# Shaping a nanobody against a DUF4844 protein

We began with a nanobody lying across a mostly helical face of its target, a DUF4844 domain-containing protein from Mucilaginibacter.

Target sequence: MKKLFIIILLFAAGISNKTFAQGDNAQARQQLHSFKIKAKLNPETGEVNYRGLSKPELQPKLNSLLNVVADDFIKISGDGVSSDKFEDYVRIGLTRFGPYYADLDLEDKKRICAYFTELMEDVNLESPDAILTNWINGYDPAVK

Starting nanobody: EVQLVESGGGLVQAGGSLRLSCVASGITLSDNVFAWYRQPPGNERDWVATIVPDLKDDADSVKGRFTVSRDNAKNTLYLQMNSLEPEDTATYYCWDFNNNIWGQGTLVTVSS

Structure prediction before any mutation:
């Protein structure tokens, strides 16, 4: 009787979708700093087979927008910060790309999403796939 | 049906203030991500500010001068614009990230 009651309560309590950044706070900040240093959105070969941006002249601007997200993550990083907080910064970061959305093809959008996944991994969190999928399928503001 | 309607634009002198409104219908504001963009005459649309349920951020060009906020009871998003400069002249648009809906825009003209 008591064991069954405890099991039922544990299952009910265990349906929360919240996760938290875990592990060494110094390691997470070092990984985020390394993210900012590397050149992003250039042609790549190997496992990541990316041809580069459809409009290569946007690379410095879009790279800087990704670096702003890393800076936001550094600012809030620490033990016990919820995934909801990091995901809010992902949403904000994606909105910064709005002016360039029409200039991004599907391969560009997928590569940008992979960088957001890397940022979440740098803070020991899962990829925010629902947010990223919504952005890829988003409205093109330049087509009004 | 989801709609966003911007208002509050107009002509203002440099150094002045203006408050833009974006009234949402068919959605609940409290959980959605909203952003303001602006399109200066003859230029591309620029990001201005974003608000999420518990957080907000804005572009460096407007930092400290513009404040995004929302009133969930009125289902209205606001952009408070202070210390306006001629470079702030643009059509301002609100956008709902969650539903991918744009407003029609409201024109702000800042005279020198």
């Amino acid at each position: 009787m008591k064991k069954l009651f405890i099991i039922i309560l544990l299952f009910a309590a265990g349906i929360s979708n919240k996760t938290f950044a875990q592990g060494d706070n110094a390691q997470a900040r070092q990984q985020l700093h390394s993210f900012k240093i590397k050149a992003k959105l250039n042609p790549e070969t190997g496992e990541v087979n990316y041809r580069g941006l459809s409009k290569p002249e946007l690379q410095p601007k879009l790279n800087s927008l990704l670096n702003v997200v890393a800076d936001d993550f550094i600012k809030i990083s620490g033990d016990g910060v919820s995934s909801d907080k990091f995901e809010d910064y992902v949403r904000i970061g994606l909105t910064r790309f709005g002016p360039y959305y029409a200039d991004l093809d599907l391969e560009d959008k997928k590569r940008i999403c992979a960088y957001f996944t890397e940022l979440m991994e740098d803070v020991n969190l899962e990829s925010p796939d629902a947010i990223l999928t919504n952005w890829i399928n988003g409205y093109d503001p330049a087509v009004k | 049906e989801v709609q966003l309607v911007e208002s509050g634009g107009g002509l203002v002198q440099a150094g002045g203030s203006l408050r833009l409104s974006c009234v949402a219908s068919g959605i609940t504001l409290s959980d959605n991500v909203f952003a303001w963009y602006r399109q200066p005459p003859g230029n591309e649309r620029d990001w201005v500010a974003t608000i999420v349920p518990d957080l907000k951020d804005d572009a460096d060009s407007v930092k400290g001068r513009f404040t995004v906020s929302r009133d969930n009871a009125k289902n209205t998003l606001y952009l408070q614009m202070n210390s306006l400069e001629p470079e702030d002249t643009a059509t301002y648009y609100c956008w709902d990230f969650n539903n991918n809906i744009w407003g029609q825009g409201t024109l702000v003209t800042v005279s020198s």

Every structure and binding effect here was computed, and none was measured. Numbering runs sequentially along each chain, without an antibody scheme.

The nanobody's A35, Y37, T50, W95 and F97 gathered around target T95. Its CDR2 loop covered target D88, Y89 and I92, while CDR3 reached the target loop at G138 and Y139. Each candidate carried mutations to the best design so far and was compared with it.

## T50L

For T50L, the model expected binding to fall sharply. In CDR2, threonine had nestled against target I92 and T95 and hydrogen-bonded to the latter. Leucine is larger and has no hydroxyl, so it may have crowded the site while giving up that bond. With no reliable bound structure, that remained an inference.

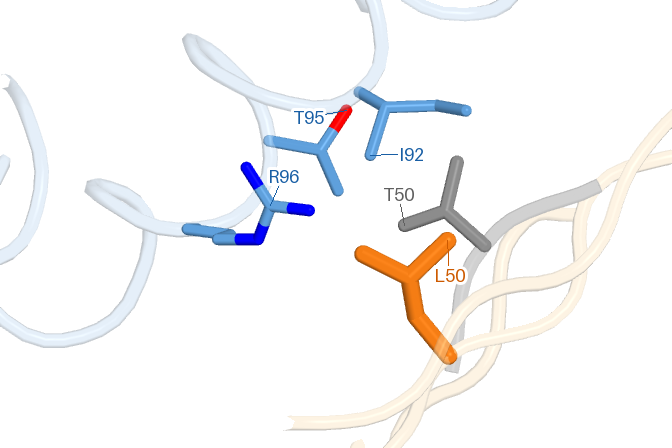
T50L near target I92, T95 and R96, with the old side chain gray, the new one orange and target residues blue. Here and below, any dashes link polar atoms that lie close in one sampled model; the discussion ignores those that don't recur across predictions.

## T50H + N100Y

When it came to T50H + N100Y, predicted binding got much worse. Histidine put a ring in the small threonine's place, and tyrosine replaced a CDR3 asparagine that had hydrogen-bonded to the backbone of target Y139. The model could not place this candidate with confidence, and either mutation could have been responsible.

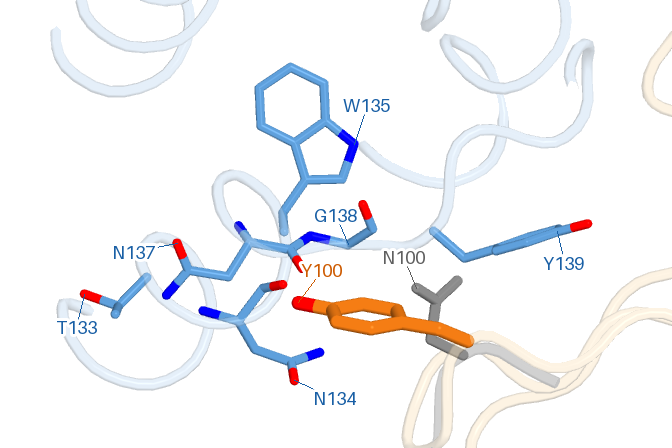
N100Y near target N134, G138 and Y139, with the variant laid onto the earlier design's pose.

## T50K

T50K probably made a far weaker binder, according to the prediction. Again, no dependable pose emerged. Lysine is long and charged, and every replacement here was bigger than threonine, which suggests limited room beside target I92 and T95.

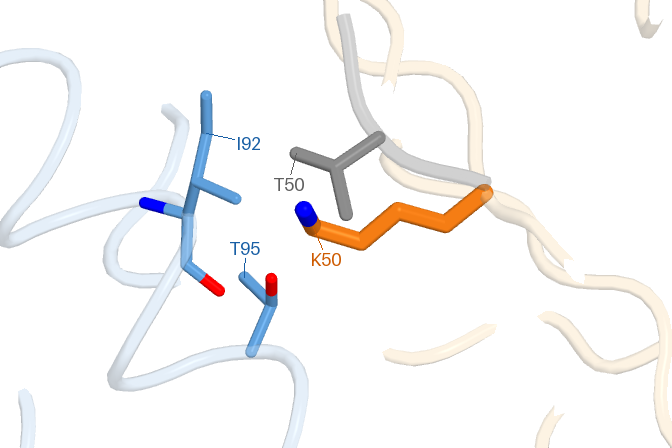
T50K beside target I92 and T95.

## D57N + F97Y

With D57N + F97Y, binding was expected to drop. In CDR2, asparagine traded a salt bridge with target R96 for a hydrogen bond. In CDR3, tyrosine kept phenylalanine's contacts with target L94 and W135 and bonded to the backbone of I131, but lost T95 and a backbone hydrogen bond to N134. Nanobody A35 also left target T95. Looser packing there could explain the drop, though the two mutations were not separated.

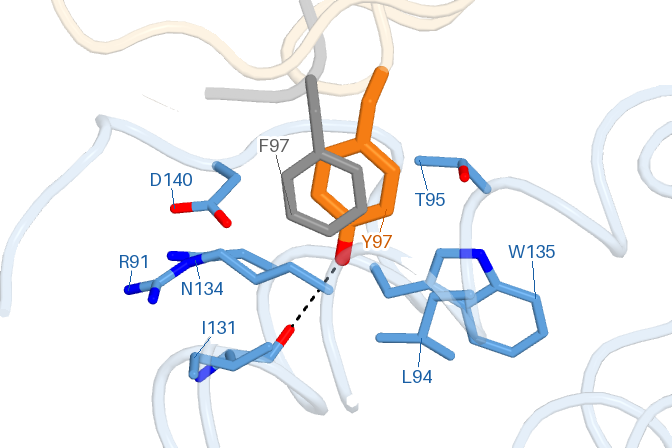
F97Y among target L94, T95, I131, N134 and W135.

## L55K + N100Y

As for L55K + N100Y, predicted binding became far worse, with no trustworthy pose. Lysine brought a charge to a CDR2 position that had rested on target Y89 and I92, a plausible mismatch. But N100Y appeared in both this and an earlier steep decline, and was never tried alone, so the cause stayed open.

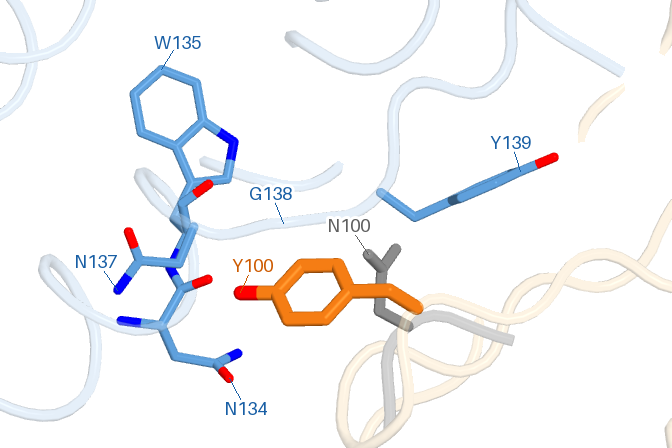
N100Y near target W135, G138 and Y139, with the variant laid onto the earlier design's pose.

## P53K

The model marked P53K as a likely stronger binder. This CDR2 proline had made no lasting target contact, whereas lysine lay against target D88 and formed a salt bridge with it. Nanobody L55 also reached D88, and framework R45 and W102 met target D140. Pairing with the acidic D88 seems the simplest explanation. P53K was carried forward.

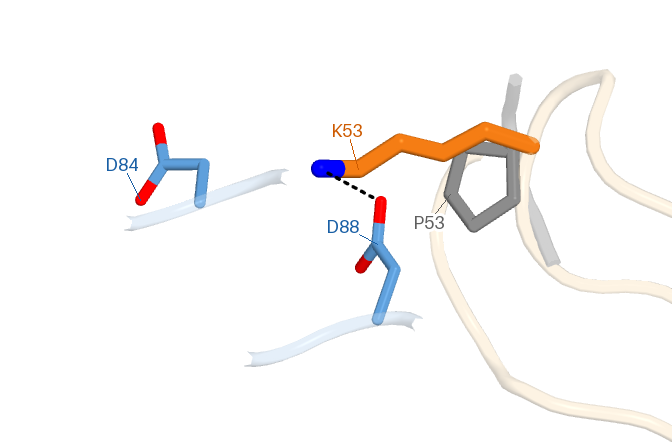
P53K near target D84 and D88.

## D57A + N100K

For D57A + N100K, the model expected binding to rise. Alanine gave up the salt bridge to target R96 and only grazed that area. Lysine lost asparagine's bond to the backbone of target Y139, but hydrogen-bonded to N134 and lay along N134, G138 and Y139. The nanobody's contacts with target D140 disappeared.

Lysine's reach may have helped, though neither mutation was tested alone. The R96 salt bridge, at least, appeared dispensable. Both mutations joined the best design so far.

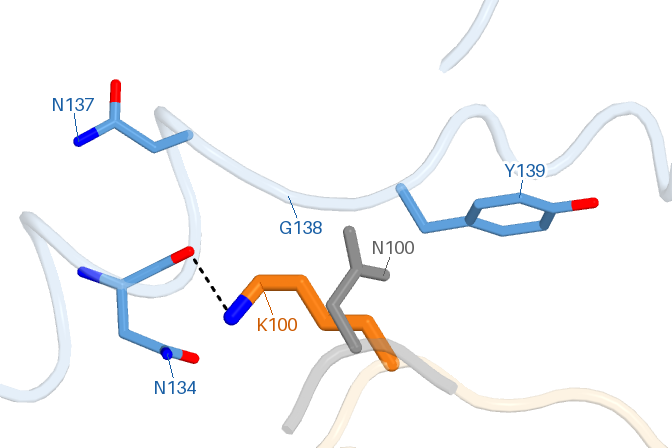
N100K beside target N134, G138 and Y139.

## F97Y

When F97Y came on its own, predicted binding got worse. Phenylalanine had touched target L94, T95 and W135, while tyrosine kept only W135. Once more, nanobody A35 lost target T95. The added hydroxyl probably suited this largely nonpolar spot poorly and shifted the ring.

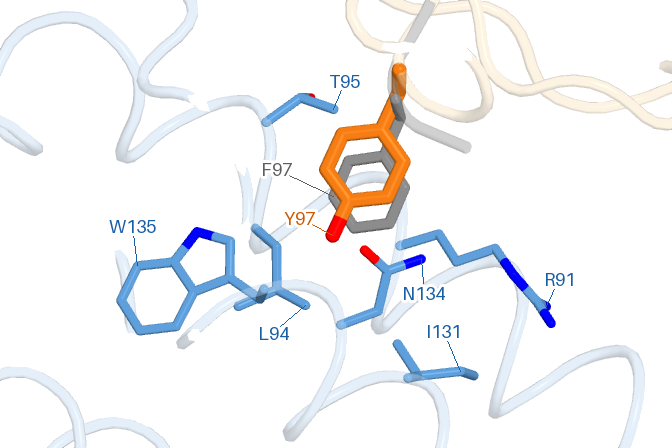
F97Y among target L94, T95 and W135.

## F97H + K100E

F97H + K100E was predicted to be a weaker binder. Histidine abandoned target L94, T95 and W135 for Y139. Glutamate lost lysine's hydrogen bond to target N134 and made one to the backbone of Y139. A more polar ring had again pulled away from T95, but the charge reversal could also have mattered.

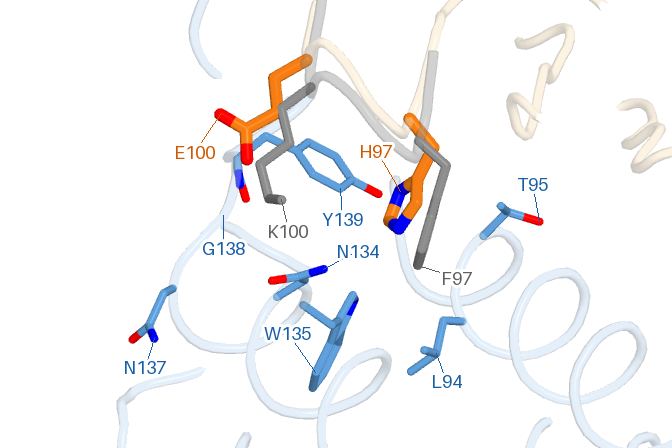
F97H and K100E near target L94, T95, N134, W135 and Y139.

## K53R

With K53R, the model expected binding to hold roughly steady. Arginine preserved the salt bridge to target D88, although it came close to the similarly charged R91. Either positive side chain seemed to serve, and lysine stayed.

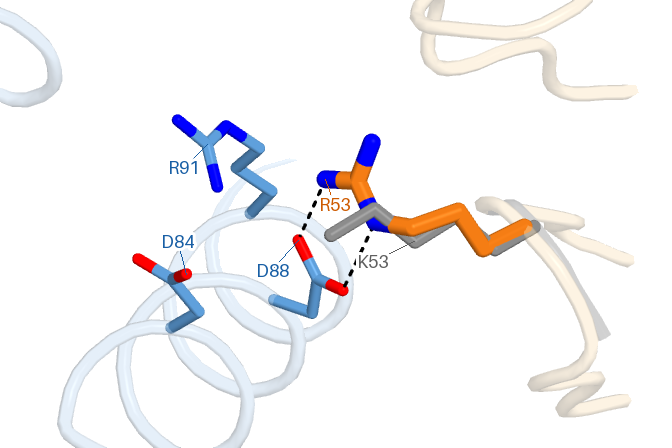
K53R near target D84, D88 and R91.

## F34V + F97L

Turning to F34V + F97L, predicted binding got better. Position 34, in CDR1, had no consistent target contact before or after. Leucine at 97 held target L94 and T95 and exchanged W135 for R91. Nanobody V52, A57 and W95 gained contacts along the same helical stretch, while a few others lapsed, including nanobody K100's bond to target N134.

A smaller nonpolar side chain may have let the nanobody settle closer, but F34V could have contributed indirectly. Both mutations were kept.

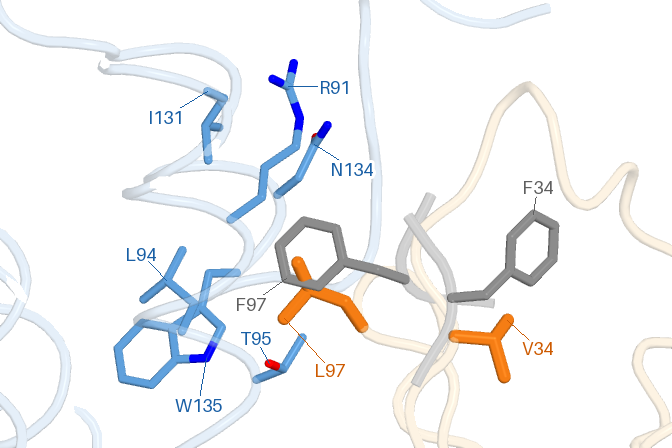
F97L and F34V, shown with target R91, L94, T95 and W135.

## L55V

L55V was probably a neutral change, by the model's estimate. Valine retained leucine's contacts with target Y89 and I92 and swapped D88 for K85. The site apparently tolerated a shorter hydrophobic group, but leucine remained.

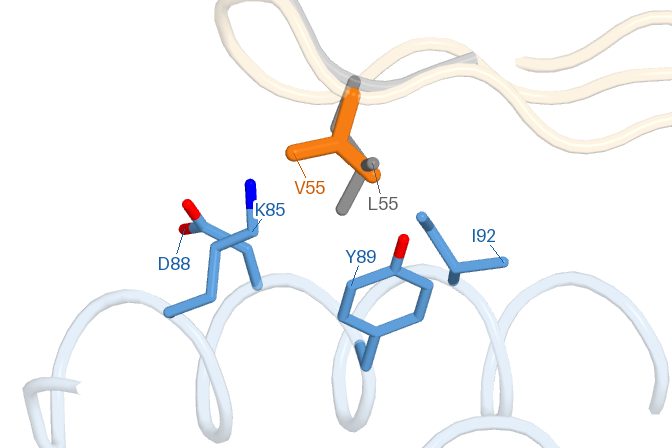
L55V near target K85, D88, Y89 and I92.

## D31K + K56T

For D31K + K56T, binding was expected to stay about level. Neither position, in CDR1 and CDR2 respectively, engaged the target steadily before or after. These charge changes presumably had no partner to act on, and they were not retained.

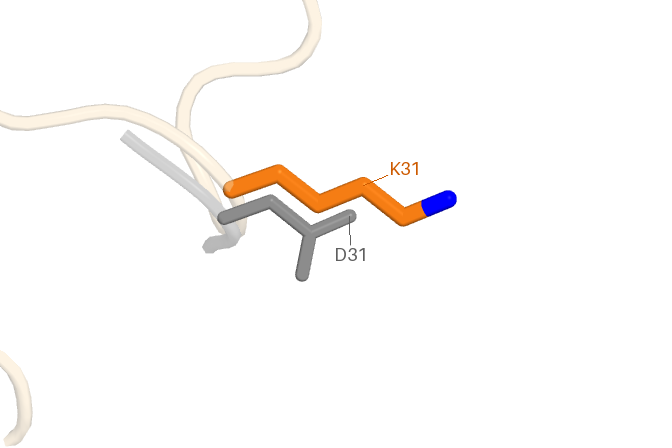
D31K, with no target residue close enough to be drawn.

## L55M

When it came to L55M, predicted binding stayed about where it was. Flexible methionine kept target D88, Y89 and I92 and added K85. The extra contact brought no evident benefit, so leucine stayed.

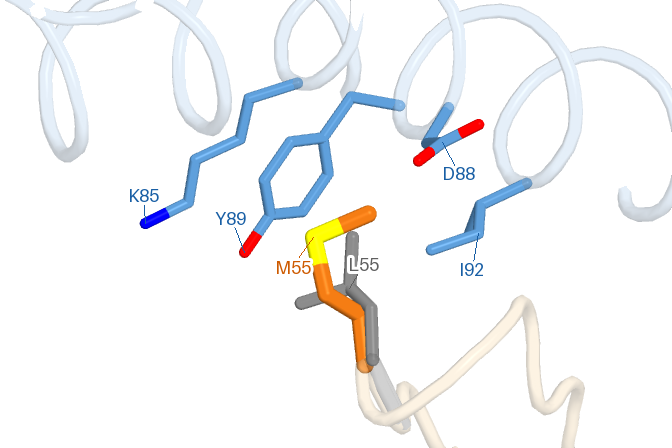
L55M near target K85, D88, Y89 and I92.

## L55F + N99G

The prediction for L55F + N99G was little change. Phenylalanine gained target K85 but lost I92. In CDR3, glycine brushed target Y139 and P141, where asparagine had made no stable contact. Nanobody V2 and D96 also reached Y139. These shifts apparently evened out, and neither mutation was adopted.

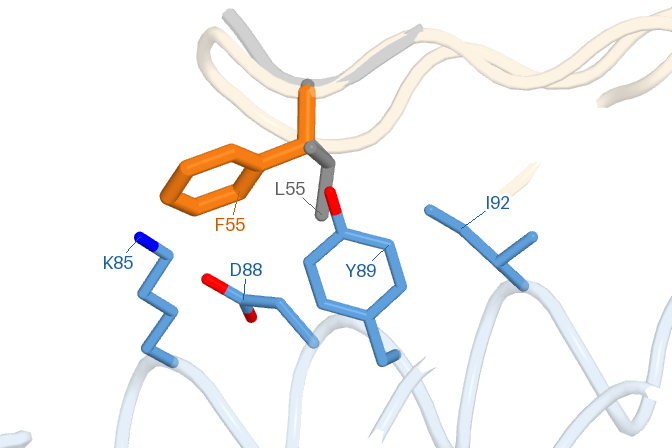
L55F near target K85, D88, Y89 and I92.

## What the target wants

The best design overall carried F34V + P53K + D57A + F97L + N100K. It had a confidently modelled interface and was predicted to bind far better than the starting nanobody.

Final nanobody: EVQLVESGGGLVQAGGSLRLSCVASGITLSDNVVAWYRQPPGNERDWVATIVKDLKADADSVKGRFTVSRDNAKNTLYLQMNSLEPEDTATYYCWDLNNKIWGQGTLVTVSS

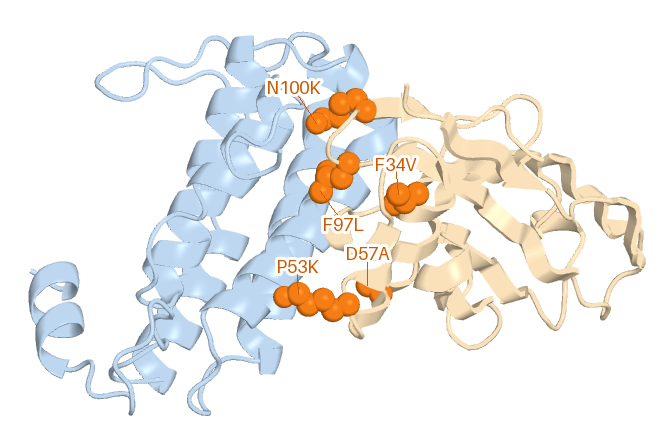
The final complex, with the target pale blue, the nanobody pale orange and side chains that differ from the start as orange spheres.

The predictions favor close packing around target I92, L94 and T95. On the nanobody, that means a small, hydrogen-bonding threonine at 50 and a nonpolar residue at 97, with leucine doing best when accompanied by V34. Nanobody A35 and Y37, never varied, also hold target T95.

Around that core, the predictions favor a positive side chain at nanobody position 53 for target D88, and accept several hydrophobic shapes at 55 against target Y89. Alanine at 57 and lysine at 100 are supported as a pair, with that lysine bonding to the backbone of target N134 and W135 in the final model.

They argue against larger residues at nanobody position 50 and polar rings at 97. Lysine at 55 and tyrosine or glutamate at 100 also call for caution, although each was seen only alongside another mutation.